Designing a minibinder against CbiG

Our target is the cobalamin biosynthesis protein CbiG from Cuspidothrix issatschenkoi, or possibly one domain of it.

Target sequence: MVDKENLWVGVGCQRGISQELIHTAIKQVFEEYQLIYTHIAGIATIDKKASEIALLEFCQLEKFIFKTFSPELLNNVFVPNPNHNITKFMGTSSIAEASAILAAREPTSKEIKLSKLLVPKQILRLPETAVSVTIAVAKSVEKS

Starting binder, 74 residues: SELEELQEEAKELDIIRKALEQATYGVFKKLRKTKIGSKKYKKLDKEFRALVKIYRYYSKRYKEVQKKIKEILN

Here is the predicted structure of the unmutated complex.
């Protein structure tokens, strides 16, 4: 398979999650959705997780790009055209989903890219701890 | 009391954890600006791994103290 680094993995997690759980969670999601692991371009999350050790270690081991986004930017993905009833509901308010979408759209040049959410929010939980990780996957799509 | 001592220990461990998170992130940013395989990269990578190991120790202690606090309060 040709390496196509166009998949962005959005991650939501509690402080102190293990790097191993993040890796396991991503692999499980990729197997379930028949996605190719080597197509991962990078990991995305919210700004306050920029110093989360598990994410830093994971990205360093895998050589993934690591992007973080402000809550303001993430809100723009959640509700681009607000309806006052829909705004309070926020059905797509997942940090994982919004950050994956933004990372997939973020231009590496001045041209705007499109994105497609391939995997909606998946919550994976360790049985022996009250720790969970949230995974979403978006694909960068070139304008055609 | 035991609870008060544990709560104070948890506060101290949390300060240490957060400081290690910031220090580790600092080294991570330097790694991202350094050519993979260079002498500088290898030195920074060693520093990064050392900080992660120290963080792991304090994170484990923090979780153990929090568990004890939870047991007392329940």
């Amino acid at each position: 398979m040709v390496d196509k680094e166009n998949l962005w993995v959005g991650v939501g997690c509690q402080r102190g999650i293990s790097q191993e759980l993040i890796h396991t969670a991503i692999k499980q999601v990729f197997e379930e959705y028949q996605l190719i692991y080597t197509h991962i371009a990078g990991i995305a999350t919210i700004d306050k997780k920029a110093s989360e050790i598990a994410l830093l270690e994971f990205c360093q081991l895998e050589k993934f790009i690591f992007k973080t986004f402000s809550p303001e930017l993430l809100n723009n993905v959640f509700v681009p055209n607000p309806n006052h009833n829909i705004t309070k509901f926020m059905g797509t308010s997942s940090i994982a989903e919004a950050s994956a979408i933004l990372a997939a759209r973020e231009p590496t040049s001045k041209e705007i890219k499109l994105s497609k959410l391939l995997v909606p929010k998946q919550i994976l939980r360790l049985p022996e701890t009250a720790v969970s990780v949230t995974i979403a996957v978006a694909k960068s799509v070139e304008k055609s | 009391s035991e609870l008060e001592e544990l709560q104070e220990e948890a506060k101290e461990l949390d300060i240490i954890r957060k400081a290690l998170e910031q220090a580790t992130y600092g080294v991570f940013k330097k790694l991202r600006k350094t050519k993979i395989g260079s002498k500088k990269y290898k030195k920074l990578d060693k520093e990064f791994r050392a900080l992660v190991k120290i963080y792991r120790y304090y994170s484990k202690r923090y979780k153990e103290v929090q568990k004890k606090i939870k047991e007392i309060l329940n």

The site centers on a target helix carrying Ile53, Leu56, Glu57, Cys59 and Gln60. Around it lie loops bearing Arg15, Gly16, Ala50 and Ser51, and a strand with Phe66. The binder meets this surface with two helices. Every structure and binding effect here is computed, and none is measured. Each variant is compared with the working design, the best one up to that point.

1. Should we put methionine in place of Phe28, predicted recognition of the target deteriorates sharply. Phe28, on the binder's first helix, rests against the target's Leu56, Cys59 and Phe66. Methionine yields no reliable model of the complex, perhaps because a flexible chain cannot fill this greasy patch as a flat ring does.

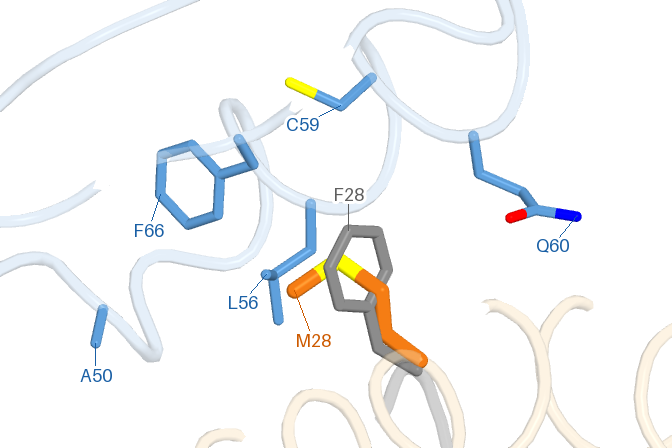
Methionine (orange) in place of Phe28 (gray), overlaid on the working design's pose, with target residues including Leu56, Cys59 and Phe66 in blue. Throughout, dashed lines are the polar contacts of just the one model drawn; the description keeps to bonds found in a majority of the models.

2. Tyrosine in place of Glu21 seems to diminish predicted affinity greatly. This first-helix glutamate forms a salt bridge with the target's Arg15 and lies against Ser51 and Ile53. Tyrosine removes the charge and adds bulk. Either could matter, and the binder's placement becomes too uncertain to tell.

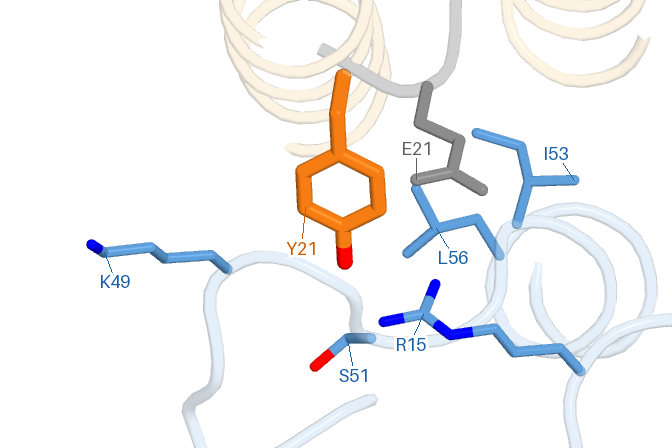
Tyrosine in place of Glu21, with target Arg15, Ser51 and Ile53.

3. For valine in place of Arg17, the direction of predicted binding is upward. Arg17, on the first helix, holds a positive charge near the target's own Arg15. Valine only grazes that residue, and the binder's Asp14 gains a salt bridge to it. Relief of repulsion is the likely benefit, and Val17 enters the working design.

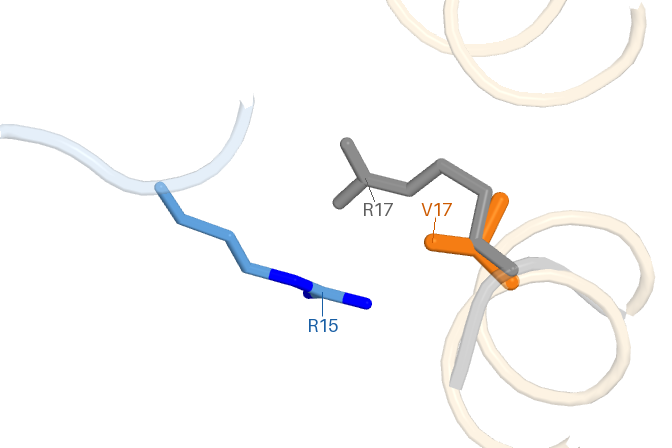
Valine in place of Arg17, with target Arg15.

4. Here we model tryptophan in place of Phe28 with isoleucine in place of Arg56, and the pair appears to impair binding severely. No dependable pose emerges. The ring facing the target's Leu56 grows larger, while the binder's second helix gives up the arginine that pairs with target Glu57. We cannot divide the blame.

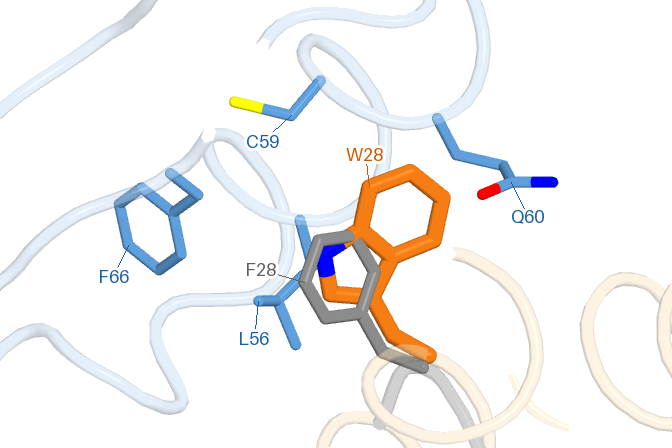
Tryptophan in place of Phe28, overlaid on the working design's pose, with target Leu56, Cys59 and Phe66.

5. With tyrosine in place of Phe28 and lysine in place of Phe48, the predicted interaction is much weakened. Phe48, on the second helix, covers the target's Leu56, Glu57 and Gln60, so both original rings meet Leu56. The variant has no trustworthy pose. A hydroxyl and a charge may both be unwelcome around that leucine.

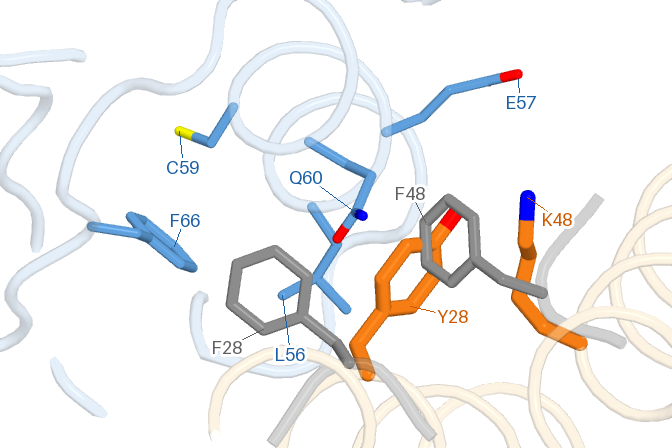
Tyrosine in place of Phe28 and lysine in place of Phe48, with target Leu56, Glu57, Gln60 and Phe66.

6. Should we put valine in place of Thr24 and aspartate in place of Phe48, predicted recognition falls steeply. Thr24, on the first helix, touches the target's Ile53, and valine is similar in shape. Aspartate looks more suspect, since it removes a ring and brings negative charge toward target Glu57. But the edits come together, and the binder's position is unresolved.

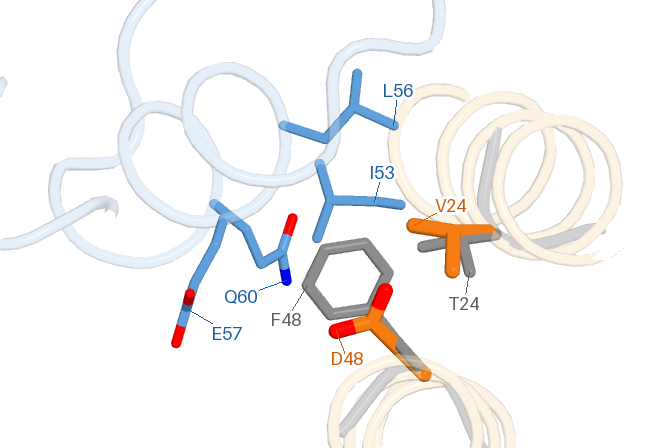
Valine in place of Thr24 and aspartate in place of Phe48, overlaid on the working design's pose, with target Ile53, Leu56 and Glu57.

7. Glycine in place of Glu21 seems to diminish predicted affinity. The salt bridge to target Arg15 goes, leaving faint contact with Ser51, Ile53 and Leu56. The binder's Thr24 reaches Leu56, but its Lys18 leaves Arg15 and its Gln22 loses a hydrogen bond to Ser51. With glycine, as with tyrosine, the missing charge probably matters.

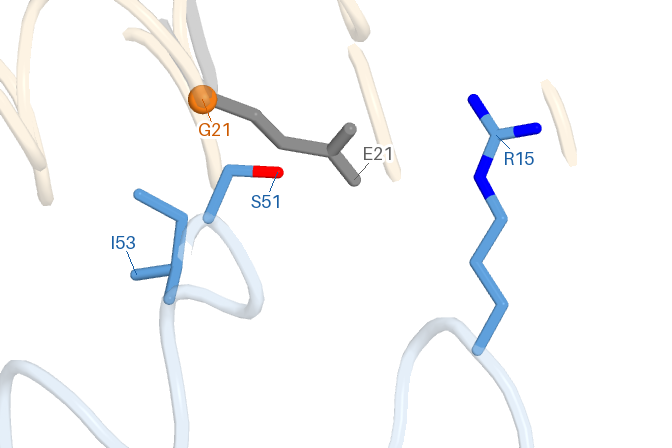
Glycine in place of Glu21, with target Arg15, Ser51 and Ile53.

8. For leucine in place of Glu21, the predicted direction is steeply downward. Leucine might suit the target's Ile53, but it cannot pair with Arg15, and no convincing complex forms in the model. Since glycine costs less, an uncharged bulky group may add a poor fit to the loss of the salt bridge.

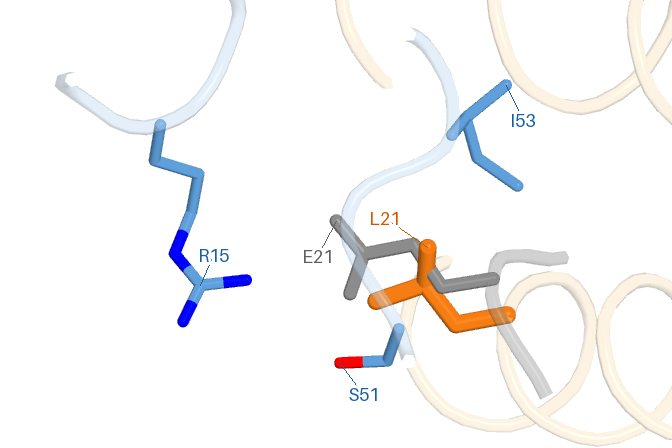
Leucine in place of Glu21, with target Arg15, Ser51 and Ile53.

9. Next we model histidine in place of Phe28, and it appears to impair binding badly. Histidine keeps the contact with target Leu56 but loses Cys59 and Phe66. A ring alone is apparently insufficient, and this one is probably too small and polar for the patch.

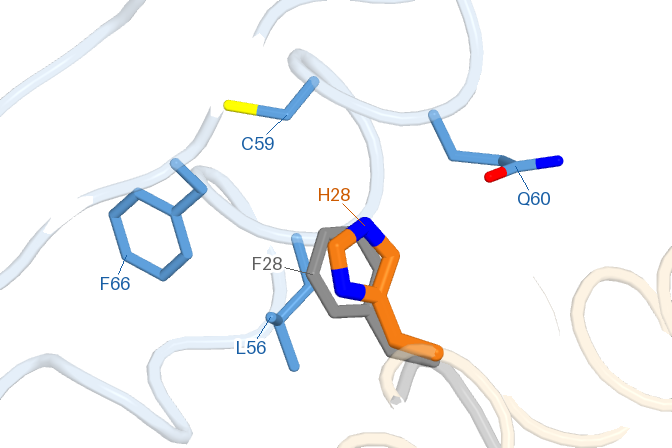
Histidine in place of Phe28, with target Leu56, Cys59 and Phe66.

10. In the variant with phenylalanine in place of Leu31, the predicted interaction is greatly weakened. Leu31, on the first helix, only brushes the target's Gln60. Phenylalanine presses against it, and the binder's Asp45 loses its hydrogen bond to that glutamine. The ring may be crowding a polar contact.

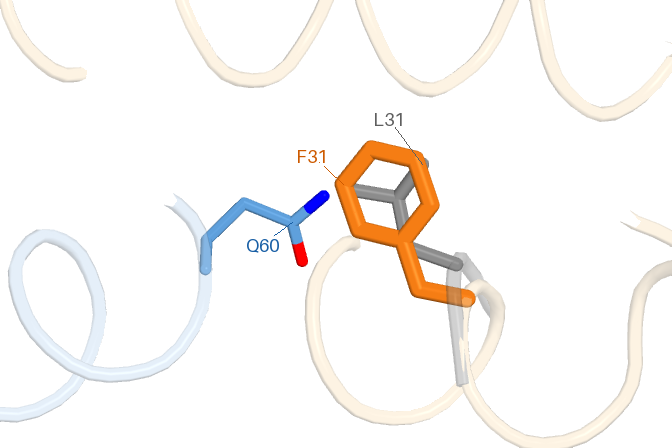
Phenylalanine in place of Leu31, with target Gln60.

11. Should we put lysine in place of Tyr25 and glutamate in place of Asp45, predicted recognition deteriorates. On the first helix, lysine retains tyrosine's contacts with target Ala50 and Ser51 but misses Leu56. On the second, the longer acid loses the hydrogen bond to Gln60 and merely skims it and target Lys63. The binder's Phe28 and Leu31 settle against Gln60, apparently without making up the difference.

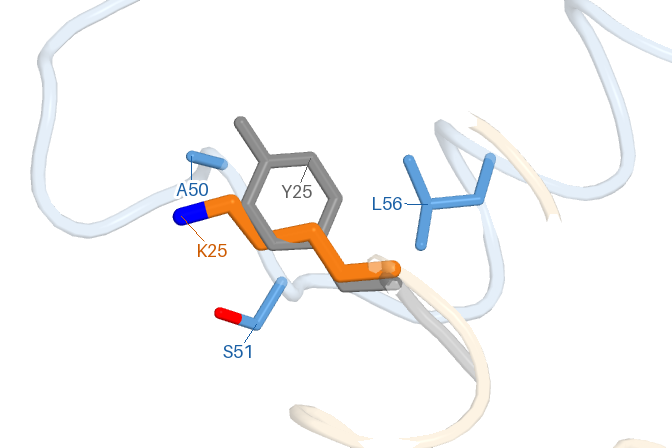
Lysine in place of Tyr25, with target Ala50, Ser51 and Leu56.

12. Tyrosine in place of Lys18 seems to enhance predicted affinity. Lys18, on the first helix, lies against the target's Arg15, positive beside positive. Tyrosine makes only slight contact, so the gain probably comes from removing repulsion, as at position 17. Tyr18 joins Val17 in the working design.

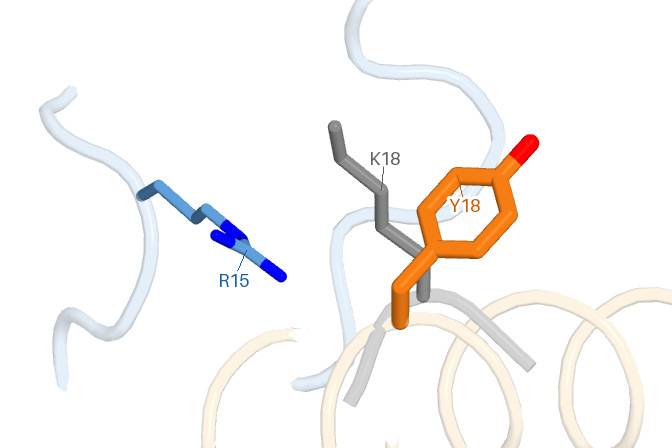
Tyrosine in place of Lys18, with target Arg15.

13. For phenylalanine in place of both Tyr25 and Tyr55, predicted binding heads sharply downward. Each edit removes just a hydroxyl. Residue 25 still meets target Ala50, Ser51 and Leu56, and residue 55, on the second helix, still meets Ile53. The binder's Lys63 loses its hydrogen bond to the backbone of target Gly16, but the contacts hardly explain so large a drop.

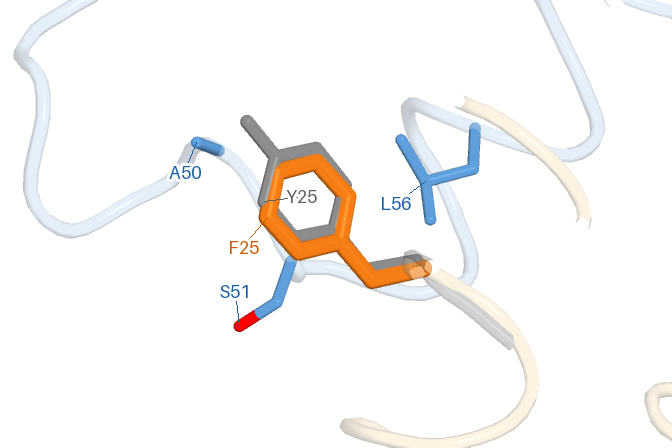
Phenylalanine in place of Tyr25, with target Ala50, Ser51 and Leu56.

14. Now we model tyrosine in place of the binder's Arg56, and it appears to leave binding essentially unaffected. The salt bridge to target Glu57 gives way to a hydrogen bond and close packing with the same residue, which looks like an even trade. The working design keeps arginine.

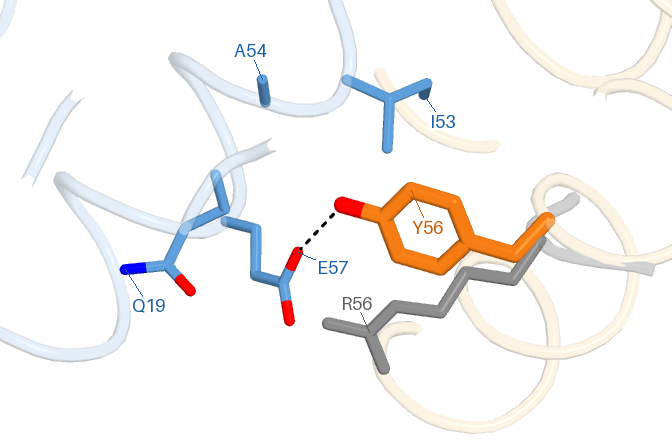
Tyrosine in place of Arg56, with target Ile53, Ala54 and Glu57.

15. With glutamate in place of Asp14 and tyrosine in place of Arg32, the predicted interaction is far weaker. Both sit on the first helix. Glutamate keeps the charge but loses the salt bridge to target Arg15. Arg32 donates hydrogen bonds to target Gln60 and the backbone of Cys59 and Phe64, whereas tyrosine only brushes Ile65. Either loss could account for the result.

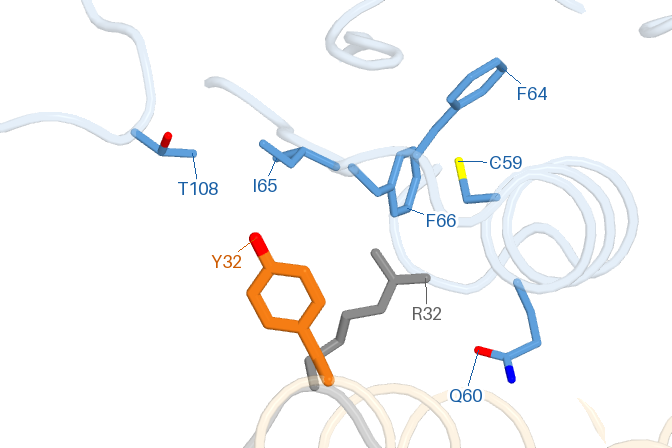
Tyrosine in place of Arg32, with target Cys59, Gln60, Phe64 and Ile65.

16. Should we put tryptophan in place of Phe28 and histidine in place of Arg56, predicted recognition declines. Histidine hydrogen-bonds to target Glu57, replacing the salt bridge. Tryptophan reaches Leu56 and Phe66 but not Cys59, and the binder's Arg32 loses its bonds to Cys59, Gln60 and Phe64. The larger ring may displace that arginine, though neither edit is tested alone.

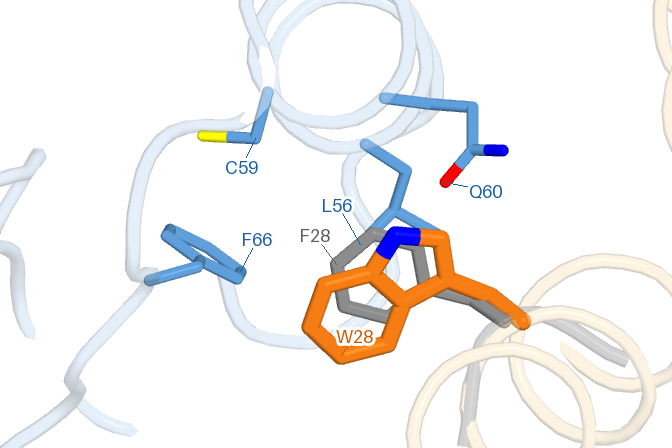
Tryptophan in place of Phe28, with target Leu56, Cys59 and Phe66.

17. Isoleucine in place of Leu31, together with asparagine in place of Ser59, seems to enhance predicted affinity. Isoleucine fits more closely against target Gln60, without the loss of the Asp45 bond seen with phenylalanine. On the second helix, where serine has no lasting contact, asparagine hydrogen-bonds to the backbone of target Gly16. The binder's Arg32 does lose its bond to Gln60. The two edits share the credit and both enter the working design.

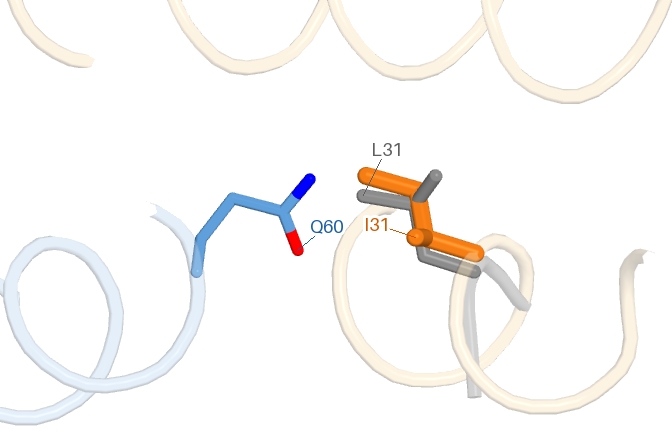
Isoleucine in place of Leu31, with target Gln60.

18. For asparagine in place of Glu21 and arginine in place of Ile31, the predicted direction is strongly downward. The complex cannot be modeled with any assurance. Asparagine cannot form a salt bridge with target Arg15, and arginine puts a long, charged chain where isoleucine meets Gln60. Other edits at position 21 make the first suspect, without clearing the second.

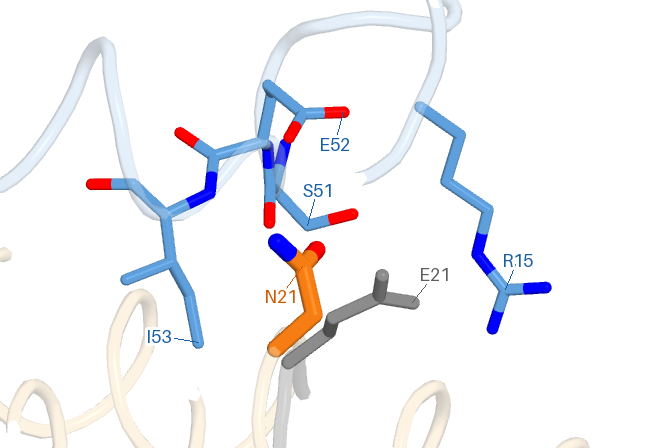
Asparagine in place of Glu21, overlaid on the working design's pose, with target Arg15, Ser51, Glu52 and Ile53.

The best design overall is variant 17, which carries Val17, Tyr18, Ile31 and Asn59. Its interface is modeled with confidence, and it is predicted to bind far better than the starting design.

Final sequence: SELEELQEEAKELDIIVYALEQATYGVFKKIRKTKIGSKKYKKLDKEFRALVKIYRYYNKRYKEVQKKIKEILN

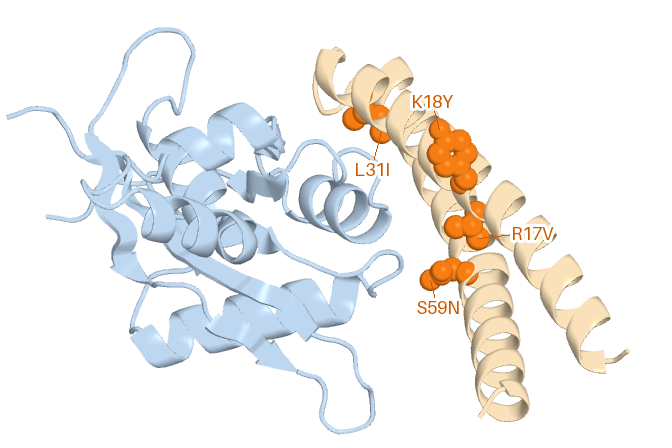
The final complex, with the target pale blue, the binder pale orange and the side chains that differ from the start as orange spheres.

So what does this target want? At its Leu56, Cys59 and Phe66, the predictions favor phenylalanine at binder position 28, since methionine and histidine each do much worse. They also favor keeping Phe48, Tyr25 and Tyr55 against the neighboring surface, though these are changed only in paired edits.

Around target Arg15, they favor the acids Glu21 and Asp14, with uncharged residues at 17 and 18. Along the polar edges, they favor Arg32 reaching the backbone of target Cys59 and Phe64, Asp45 bonding to Gln60, and Ile31 beside it, in combination with Asn59 at the backbone of Gly16. Binder position 56 accepts arginine or tyrosine as a partner for Glu57.

The predictions argue against positive charge near Arg15, removing the acid at 21, putting a charge at 48, and crowding Gln60 with a ring at 31.